# Editing a nanobody against a DUF1722 domain-containing protein

The target was a DUF1722 domain-containing protein from Gammaproteobacteria.

Target sequence: MESLSECYFVEMMRILKIRATRKNHVNVLQHLQGFLKNDIDKEDKAELVETILQYREGLVPLIVPIVLMRHHFRRHPKPFVNNCKYLAPHPSELTLLNTL

Starting nanobody, numbered sequentially along the chain: QVQLVESGGGLVQAGGSLRLSCAASRRTSSIYAYAWFRQAPGKEREFVAKIFRKSGITTYGDSVKGRFTISRDNAEYLVYLQMDSLKPEDTAVYYCAAKDFSKGIFNFDEYDYWGQGTQVTVSS

Modelled complex:
């Protein structure tokens, strides 16, 4: 499962106003991390892995791993990822991400 | 191997403040996160706060959010816990902990290095 299919699935659910699950978000974040494996150093990777796990366990809201992920993709652009709006949520959606 | 040494514990009145420090006795370039935990008598160890070394992103336990602040000084290999508006229920032994990316396991519950702890007592 190395494609961005989970990213597009979650984006589709958002457009259809269907709430994505925590598991859906974890899957998307883990796939996005895979695109960075050769671009970020070991400390950045450890931080990203840990932040996704913190979200999975309910310790941080979704906006935390999203902001960190957005930072890395800004520095390491990937065309397919840039076309997926998952990392660029609308301001009203930021409130939902902070509660999830 | 890395050893962590806490300091700054003591007795303080409710409503008061206290600042804990944690120093690494040996420097390591592979630490990526620091945390504070606490354990009160008869209770299980409780997560207090965590900070990522590089980004500075912080996480707090619900019972301390808004009252405690974790910070770090990367140049001096120091971690701090500023504790404000202290309550008697904050009485505990406070432990500094750290994660090492060279250990290869990224489990939110597992820390690679632990200090021996410092006692904080909050009187009413």
């Amino acid at each position: 499962m190395e494609s961005l299919s989970e990213c597009y699935f979650v984006e589709m659910m958002r457009i259809l106003k269907i709430r994505a699950t925590r598991k859906n978000h974890v899957n998307v974040l883990q796939h996005l991390q895979g695109f960075l494996k050769n671009d970020i150093d070991k400390e950045d990777k450890a931080e990203l892995v840990e932040t996704i796990l913190q979200y999975r366990e309910g310790l941080v809201p979704l906006i935390v791993p999203i902001v960190l992920m957005r930072h890395h993709f800004r520095r390491h652009p990937k065309p397919f990822v840039n076309n997926c709006k998952y990392l660029a949520p609308h301001p009203s959606e930021l409130t939902l991400l902070n509660t999830l | 191997q890395v050893q962590l040494v806490e300091s700054g514990g003591g007795l303080v009145q409710a409503g008061g403040s206290l600042r804990l420090s944690c120093a690494a006795s040996r420097r390591t370039s592979s630490i990526y996160a620091y945390a504070w935990f606490r354990q009160a008598p008869g209770k299980e160890r409780e997560f207090v706060a965590k900070i990522f070394r590089k980004s500075g992103i912080t996480t707090y336990g619900d019972s301390v959010k808004g009252r405690f602040t974790i910070s770090r000084d990367n140049a001096e290999y120091l971690v701090y816990l500023q504790m404000d508006s202290l309550k008697p229920e904050d009485t505990a032994v406070y432990y500094c902990a750290a994660k090492d990316f060279s250990k290869g396991i990224f489990n939110f519950d597992e820390y690679d290095y632990w200090g021996q702890g410092t006692q904080v007592t909050v009187s009413s």

Every binding outcome here was computed from the interface of a predicted structure, and neither structures nor outcomes were measured.

## CDR1 and CDR2 against the acidic helix

Trial 1 changed the binder's tyrosine 32 to tryptophan and serine 55 to phenylalanine, and was expected to reduce affinity sharply relative to the starting baseline. Tyr32 in CDR1 had rested against target Glu43 and Ala46, while Ser55 in CDR2 had hydrogen-bonded to target Glu47. The variant could not be placed reliably, perhaps because the larger rings crowded the helix.

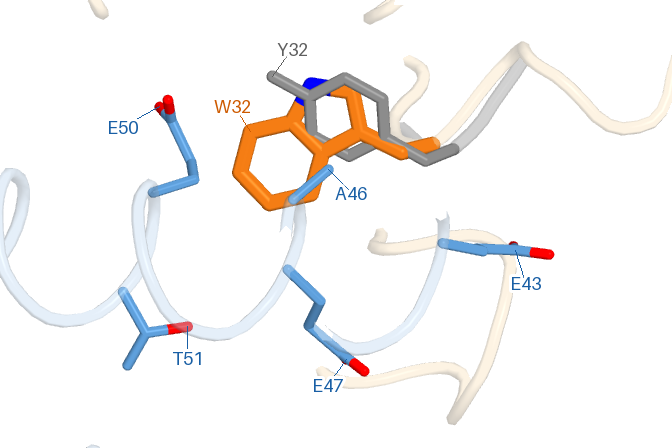
Tyrosine 32 to tryptophan is overlaid on the baseline pose, with the old side chain gray, the new one orange, and target residues including Glu43 and Ala46 blue. In every panel, a dashed line is a polar contact in that particular model; the text counts only contacts that most of the models share.

In trial 2, phenylalanine 52 to asparagine and arginine 53 to methionine brought a large expected reduction in affinity. In the baseline's CDR2, Phe52 had covered target Glu47, Glu50 and Gln54, and Arg53 had formed a salt bridge with target Glu43. No dependable pose emerged, which could reflect the loss of nonpolar surface, positive charge or both.

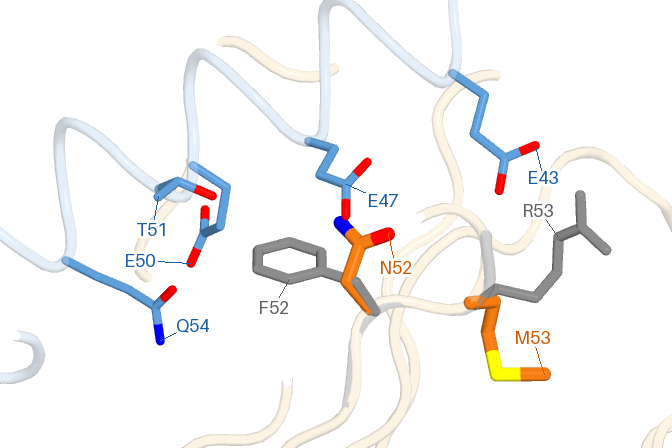
Phenylalanine 52 to asparagine and arginine 53 to methionine are overlaid on the baseline pose near target Glu43, Glu47, Glu50 and Gln54.

Trial 3 combined tyrosine 32 to glutamine with phenylalanine 52 to tyrosine and was expected to reduce affinity. The binder adopted a different pose, with its Gln32 hydrogen-bonded to target Glu47 and its Tyr52 against target Ala46, Glu47 and Glu50. The new hydrogen bond apparently did not compensate for rearranging the original packing.

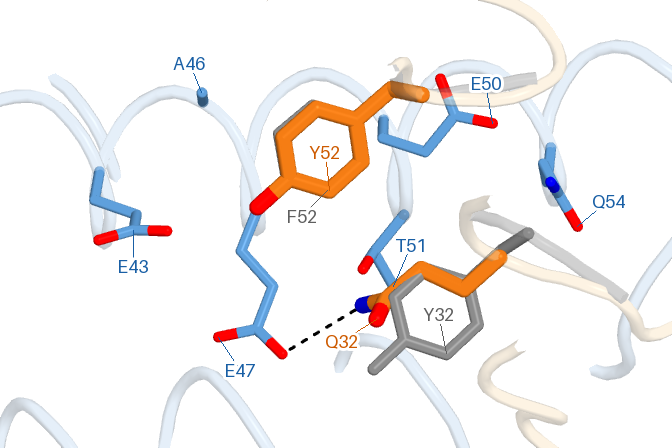
Tyrosine 32 to glutamine and phenylalanine 52 to tyrosine appear near target Ala46, Glu47 and Glu50, with the old binder laid onto the new pose.

## CDR3 and the neighbouring loops

Serine 55 to asparagine and phenylalanine 108 to alanine, in trial 4, were expected to reduce affinity greatly. Binder Phe108 in CDR3 had leaned on target Leu59, and alanine offered much less hydrophobic surface. Asparagine could still donate a hydrogen bond, but with a different reach from the serine that had met target Glu47. Without a trustworthy pose, either explanation remained possible.

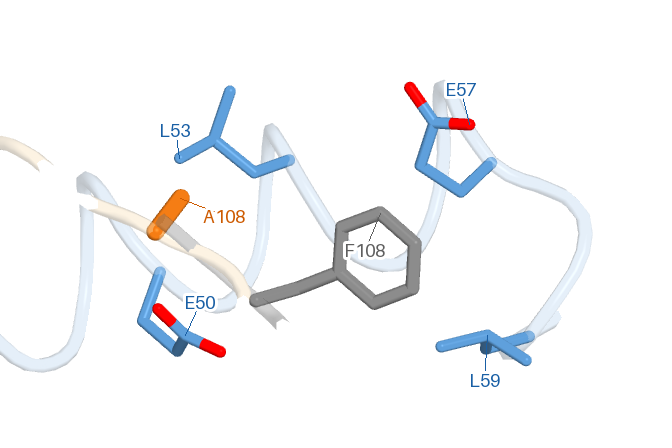
Phenylalanine 108 to alanine is superimposed on the baseline pose beside target Leu53, Glu57 and Leu59.

Trial 5 paired tyrosine 32 to tryptophan with serine 55 to glycine, and a steep reduction in affinity was expected. The binder's placement was uncertain. Glycine could not crowd target Glu47, but it lacked the bonding hydroxyl and may have loosened CDR2. The bulky tryptophan, shared with trial 1, was also a suspect.

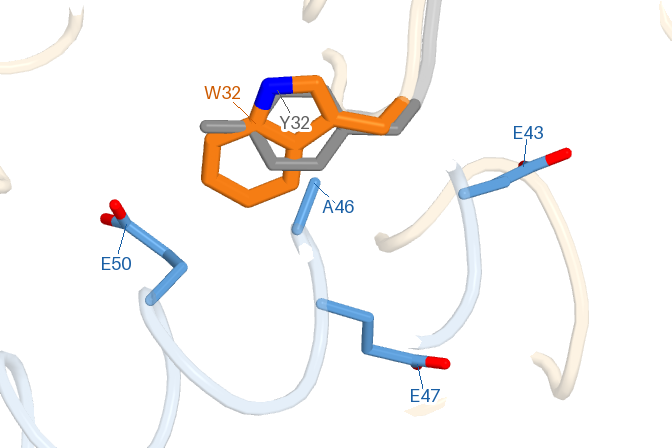
Tyrosine 32 to tryptophan is superimposed on the baseline pose beside target Glu43, Ala46, Glu47 and Glu50.

In trial 6, phenylalanine 101 to proline and phenylalanine 108 to tryptophan were expected to leave affinity about unchanged. Binder Pro101 kept the contacts with target Lys42 and Glu43, while Trp108 retained target Leu59 and added Glu50. Binder Tyr32 reached target Glu47, and binder Ile105 met target Ala46 and Val49 as its neighbour Phe106 left Val49. The added contacts gave no clear predicted advantage, so the baseline stayed.

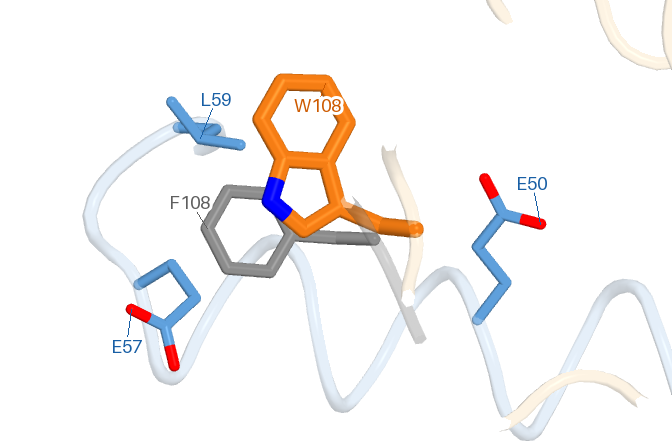
Phenylalanine 108 to tryptophan is shown with target Glu50, Glu57 and Leu59.

## The tip of CDR2

Trial 7 introduced isoleucine 57 to aspartate and phenylalanine 101 to leucine, which were expected to reduce affinity severely. Binder Ile57 had touched target Val64, and binder Phe101 had lain against target Lys42 and Glu43. No reliable complex was predicted. Aspartate plausibly suited neither the hydrophobic valine nor nearby target Glu47, although the leucine edit may have contributed.

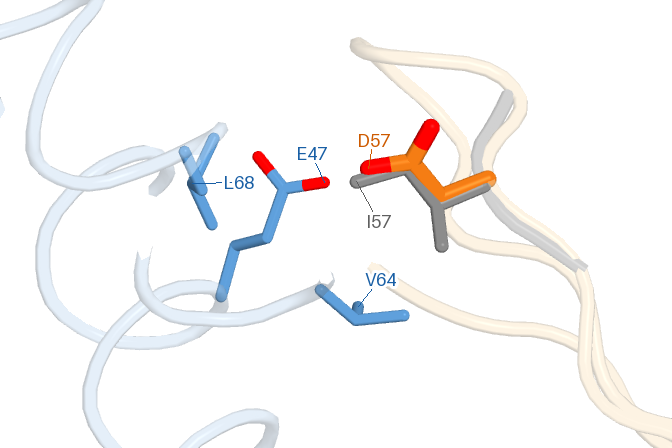
Isoleucine 57 to aspartate is laid onto the baseline pose near target Glu47, Val64 and Leu68.

For trial 8, lysine 54 to histidine and phenylalanine 108 to leucine, the expected reduction in affinity was large. Binder Lys54 had formed salt bridges with target Asp41 and Asp44, which a shorter, mostly neutral histidine would struggle to preserve. Leucine kept the hydrophobic character of the residue that had met target Leu59. The lost charge seemed the likelier cause, but the pose was too uncertain to confirm this.

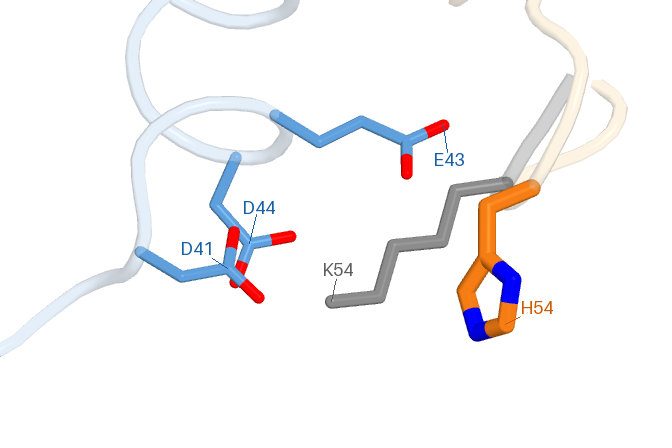
Lysine 54 to histidine is laid onto the baseline pose near target Asp41, Glu43 and Asp44.

Trial 9 changed lysine 54 to isoleucine and serine 55 to threonine, and was expected to reduce affinity markedly. The model found no convincing arrangement. Isoleucine had no charge to offer target Asp41 and Asp44. Threonine kept a hydroxyl for target Glu47, but adjacent side chains that branch close to the backbone may have strained the loop.

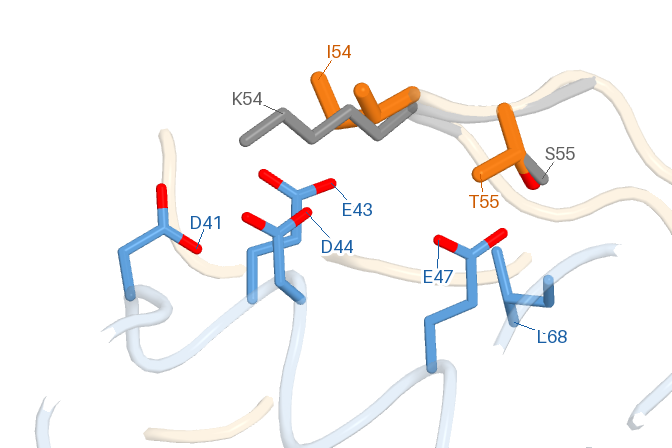
Lysine 54 to isoleucine and serine 55 to threonine are overlaid on the baseline pose near target Asp41, Asp44 and Glu47.

Serine 55 to isoleucine and phenylalanine 101 to glutamine made up trial 10 and were expected to reduce affinity heavily. The edits removed the hydroxyl directed at target Glu47 and the ring against target Lys42 and Glu43. Either loss could have explained the poorly defined pose. The starting design remained the baseline.

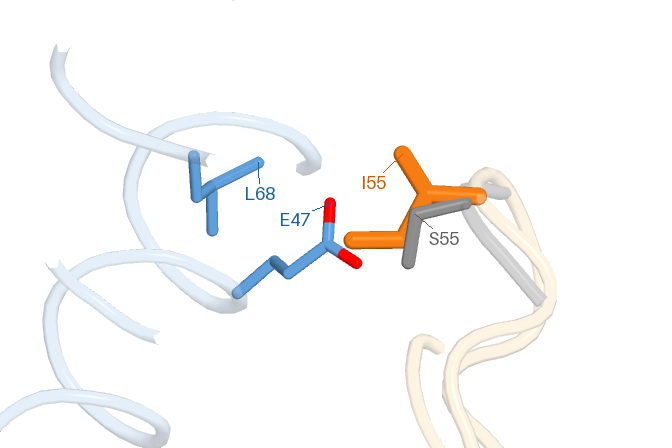
Serine 55 to isoleucine is overlaid on the baseline pose near target Glu47 and Leu68.

## Packing along the middle of the helix

Trial 11 changed tyrosine 32 to phenylalanine and phenylalanine 108 to leucine, and was expected to enhance affinity. Binder Phe32 kept target Glu43 and Ala46 and added Glu47 and Glu50. Binder Leu108 lay against target Glu50, Leu53, Gln54 and Glu57, where the old ring had met Leu59.

Glutamate and glutamine have nonpolar carbon stems beneath their polar tips, and a ring without a hydroxyl or a compact leucine may have fitted these better. Neither edit was tested alone, but both entered the new baseline. Leucine's acceptance here also pointed toward the histidine as the problem in trial 8.

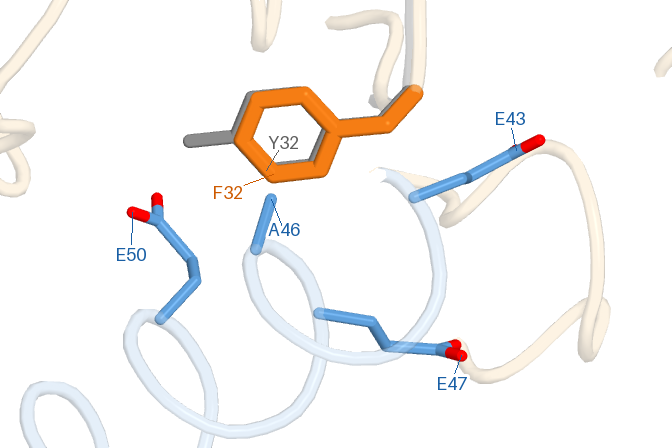
Tyrosine 32 to phenylalanine is shown with target Glu43, Ala46, Glu47 and Glu50.

In trial 12, phenylalanine 52 to leucine and threonine 59 to valine were expected to enhance affinity over that baseline. Binder Leu52 held target Glu47 and Glu50 but no longer reached Gln54. Val59, also in CDR2, gave up threonine's hydrogen bond to target Gln54 and nestled against that residue and target Leu59.

Elsewhere, binder Lys54 gained a backbone hydrogen bond with target Glu47, while binder Phe32 lost contact with that glutamate. The smaller leucine may have let CDR2 settle closer, though the edits' contributions could not be separated. Both were carried forward.

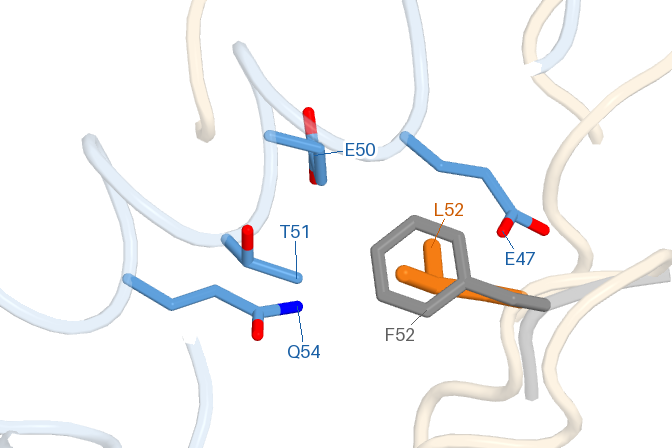
Phenylalanine 52 to leucine is shown with target Glu47, Glu50, Thr51 and Gln54.

Trial 13, leucine 52 to isoleucine with serine 55 to asparagine, was expected to reduce affinity drastically. In the updated baseline, Leu52 had rested on target Glu47 and Glu50, and Ser55 had held that same Glu47 through backbone and side-chain hydrogen bonds. The variant had no credible placement. Altered branching may have spoiled the packing, but every replacement of Ser55 had accompanied a large predicted loss, suggesting a need for its small hydroxyl side chain.

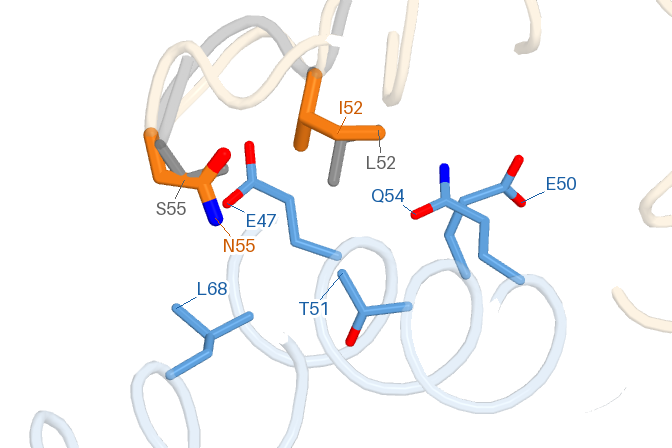
Leucine 52 to isoleucine and serine 55 to asparagine are superimposed on the baseline pose near target Glu47, Glu50 and Leu68.

With phenylalanine 32 to valine and valine 59 to methionine, trial 14 was expected to reduce affinity greatly. Binder Val32 touched target Ala46 and Glu47 but lost the ring's contacts with Glu43 and Glu50. Binder Met59 kept target Gln54 and Leu59 and added Val60, while the backbone hydrogen bond between binder Lys54 and target Glu47 disappeared. Valine was probably too short to replace the ring, although methionine could also have displaced CDR2.

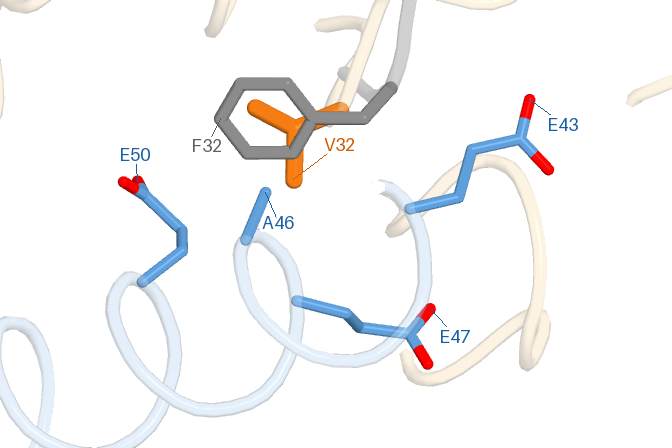
Phenylalanine 32 to valine appears beside target Glu43, Ala46, Glu47 and Glu50.

## Target Glu50 and the end of the helix

Trial 15 changed lysine 50 to tyrosine and lysine 99 to tyrosine, and reduced affinity was expected. These lysines, in CDR2 and CDR3, had both formed salt bridges with target Glu50. In a shifted pose, binder Tyr50 hydrogen-bonded to target Gln54, and binder Tyr99 to the backbone of target Leu59. Framework residues Phe37 and Phe47 reached target Leu100 and Pro61, respectively, but binder Phe32 left target Glu43 and Ala46. The paired charges had probably helped position the binder along the helix.

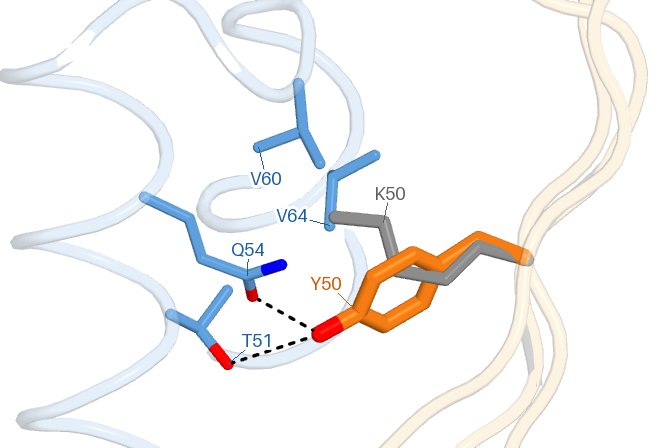
Lysine 50 to tyrosine appears near target Gln54, Val60 and Val64, with the old binder laid onto the new pose.

Isoleucine 31 to leucine and leucine 108 to glutamine, in trial 16, were expected to reduce affinity. Residue 31 in CDR1 only grazed target Glu43 in either form. In this baseline, Leu108 had contacted target Leu53, Gln54, Glu57 and Leu59, of which Gln108 retained just Leu53. A polar amide on this partly hydrophobic patch was the more plausible cause.

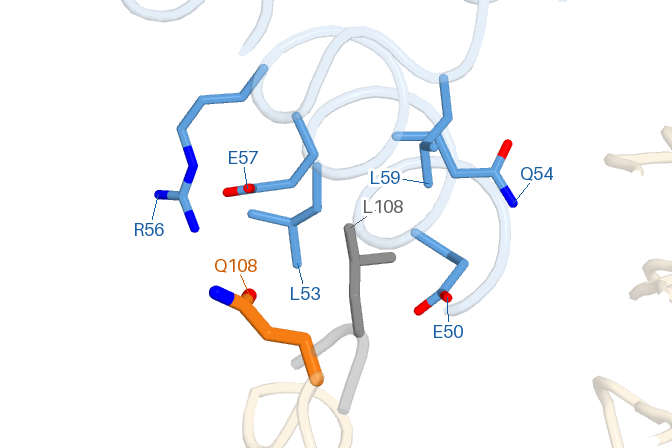
Leucine 108 to glutamine appears beside target Leu53, Gln54, Glu57 and Leu59.

Trial 17 combined lysine 50 to serine with lysine 99 to tyrosine and was expected to reduce affinity sharply. Both charged partners of target Glu50 were again absent, and this time no pose could be assigned with confidence. The variant differed from trial 15 only at binder position 50, suggesting that serine could not supply the alternative contacts that tyrosine had made.

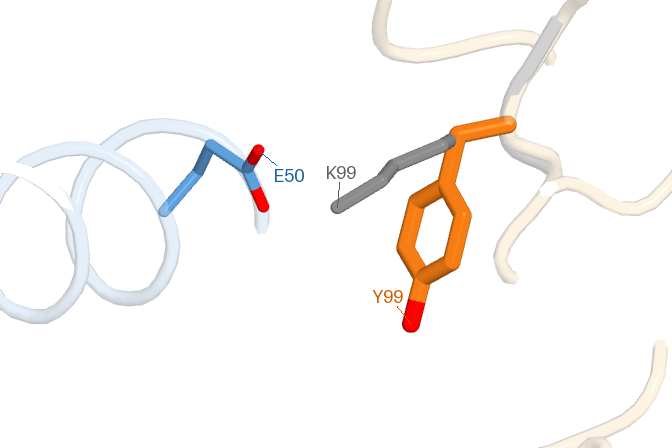
Lysine 99 to tyrosine is laid onto the baseline pose beside target Glu50.

## The interface as a whole

The best design came from trial 12. It carried tyrosine 32 to phenylalanine, phenylalanine 52 to leucine, threonine 59 to valine and phenylalanine 108 to leucine. Together these edits were expected to enhance affinity over the start, with moderate confidence in the modelled interface.

Final sequence: QVQLVESGGGLVQAGGSLRLSCAASRRTSSIFAYAWFRQAPGKEREFVAKILRKSGITVYGDSVKGRFTISRDNAEYLVYLQMDSLKPEDTAVYYCAAKDFSKGIFNLDEYDYWGQGTQVTVSS

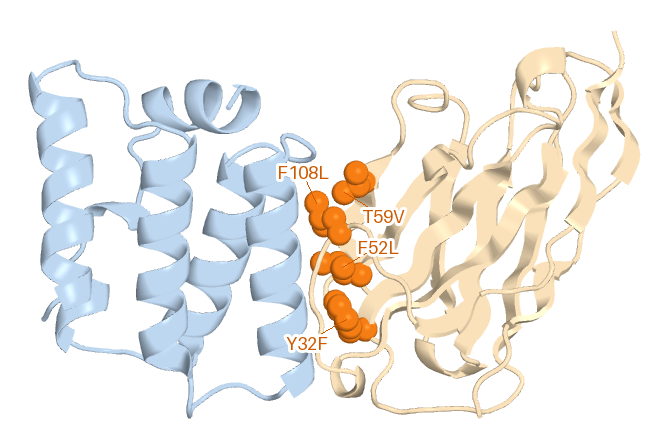
The final complex shows the target in pale blue and the binder in pale orange, with side chains that differ from the start as orange spheres.

The predictions favored a binder that met the acidic helix with positive charge: Lys50 and Lys99 at target Glu50, Arg53 at target Glu43, and Lys54 at target Asp41 and Asp44. They also favored keeping the small binder Ser55 hydrogen-bonded to target Glu47.

Around these polar contacts, they favored nonpolar side chains of suitable size. Binder Phe32 and Leu52 covered the middle of the helix, and Val59 and Leu108 covered its end and the adjoining loop. Binder Ile57 met target Val64, and binder Phe101 lay near the start of the helix, where proline was tolerated in one pairing.

The predictions disfavored removing the positive charges or replacing Ser55. Also disfavored were binders with tryptophan, valine or glutamine at position 32, asparagine, tyrosine or isoleucine at 52, aspartate at 57, or alanine or glutamine at 108. Because every trial paired two edits, these preferences for single positions remained inferences.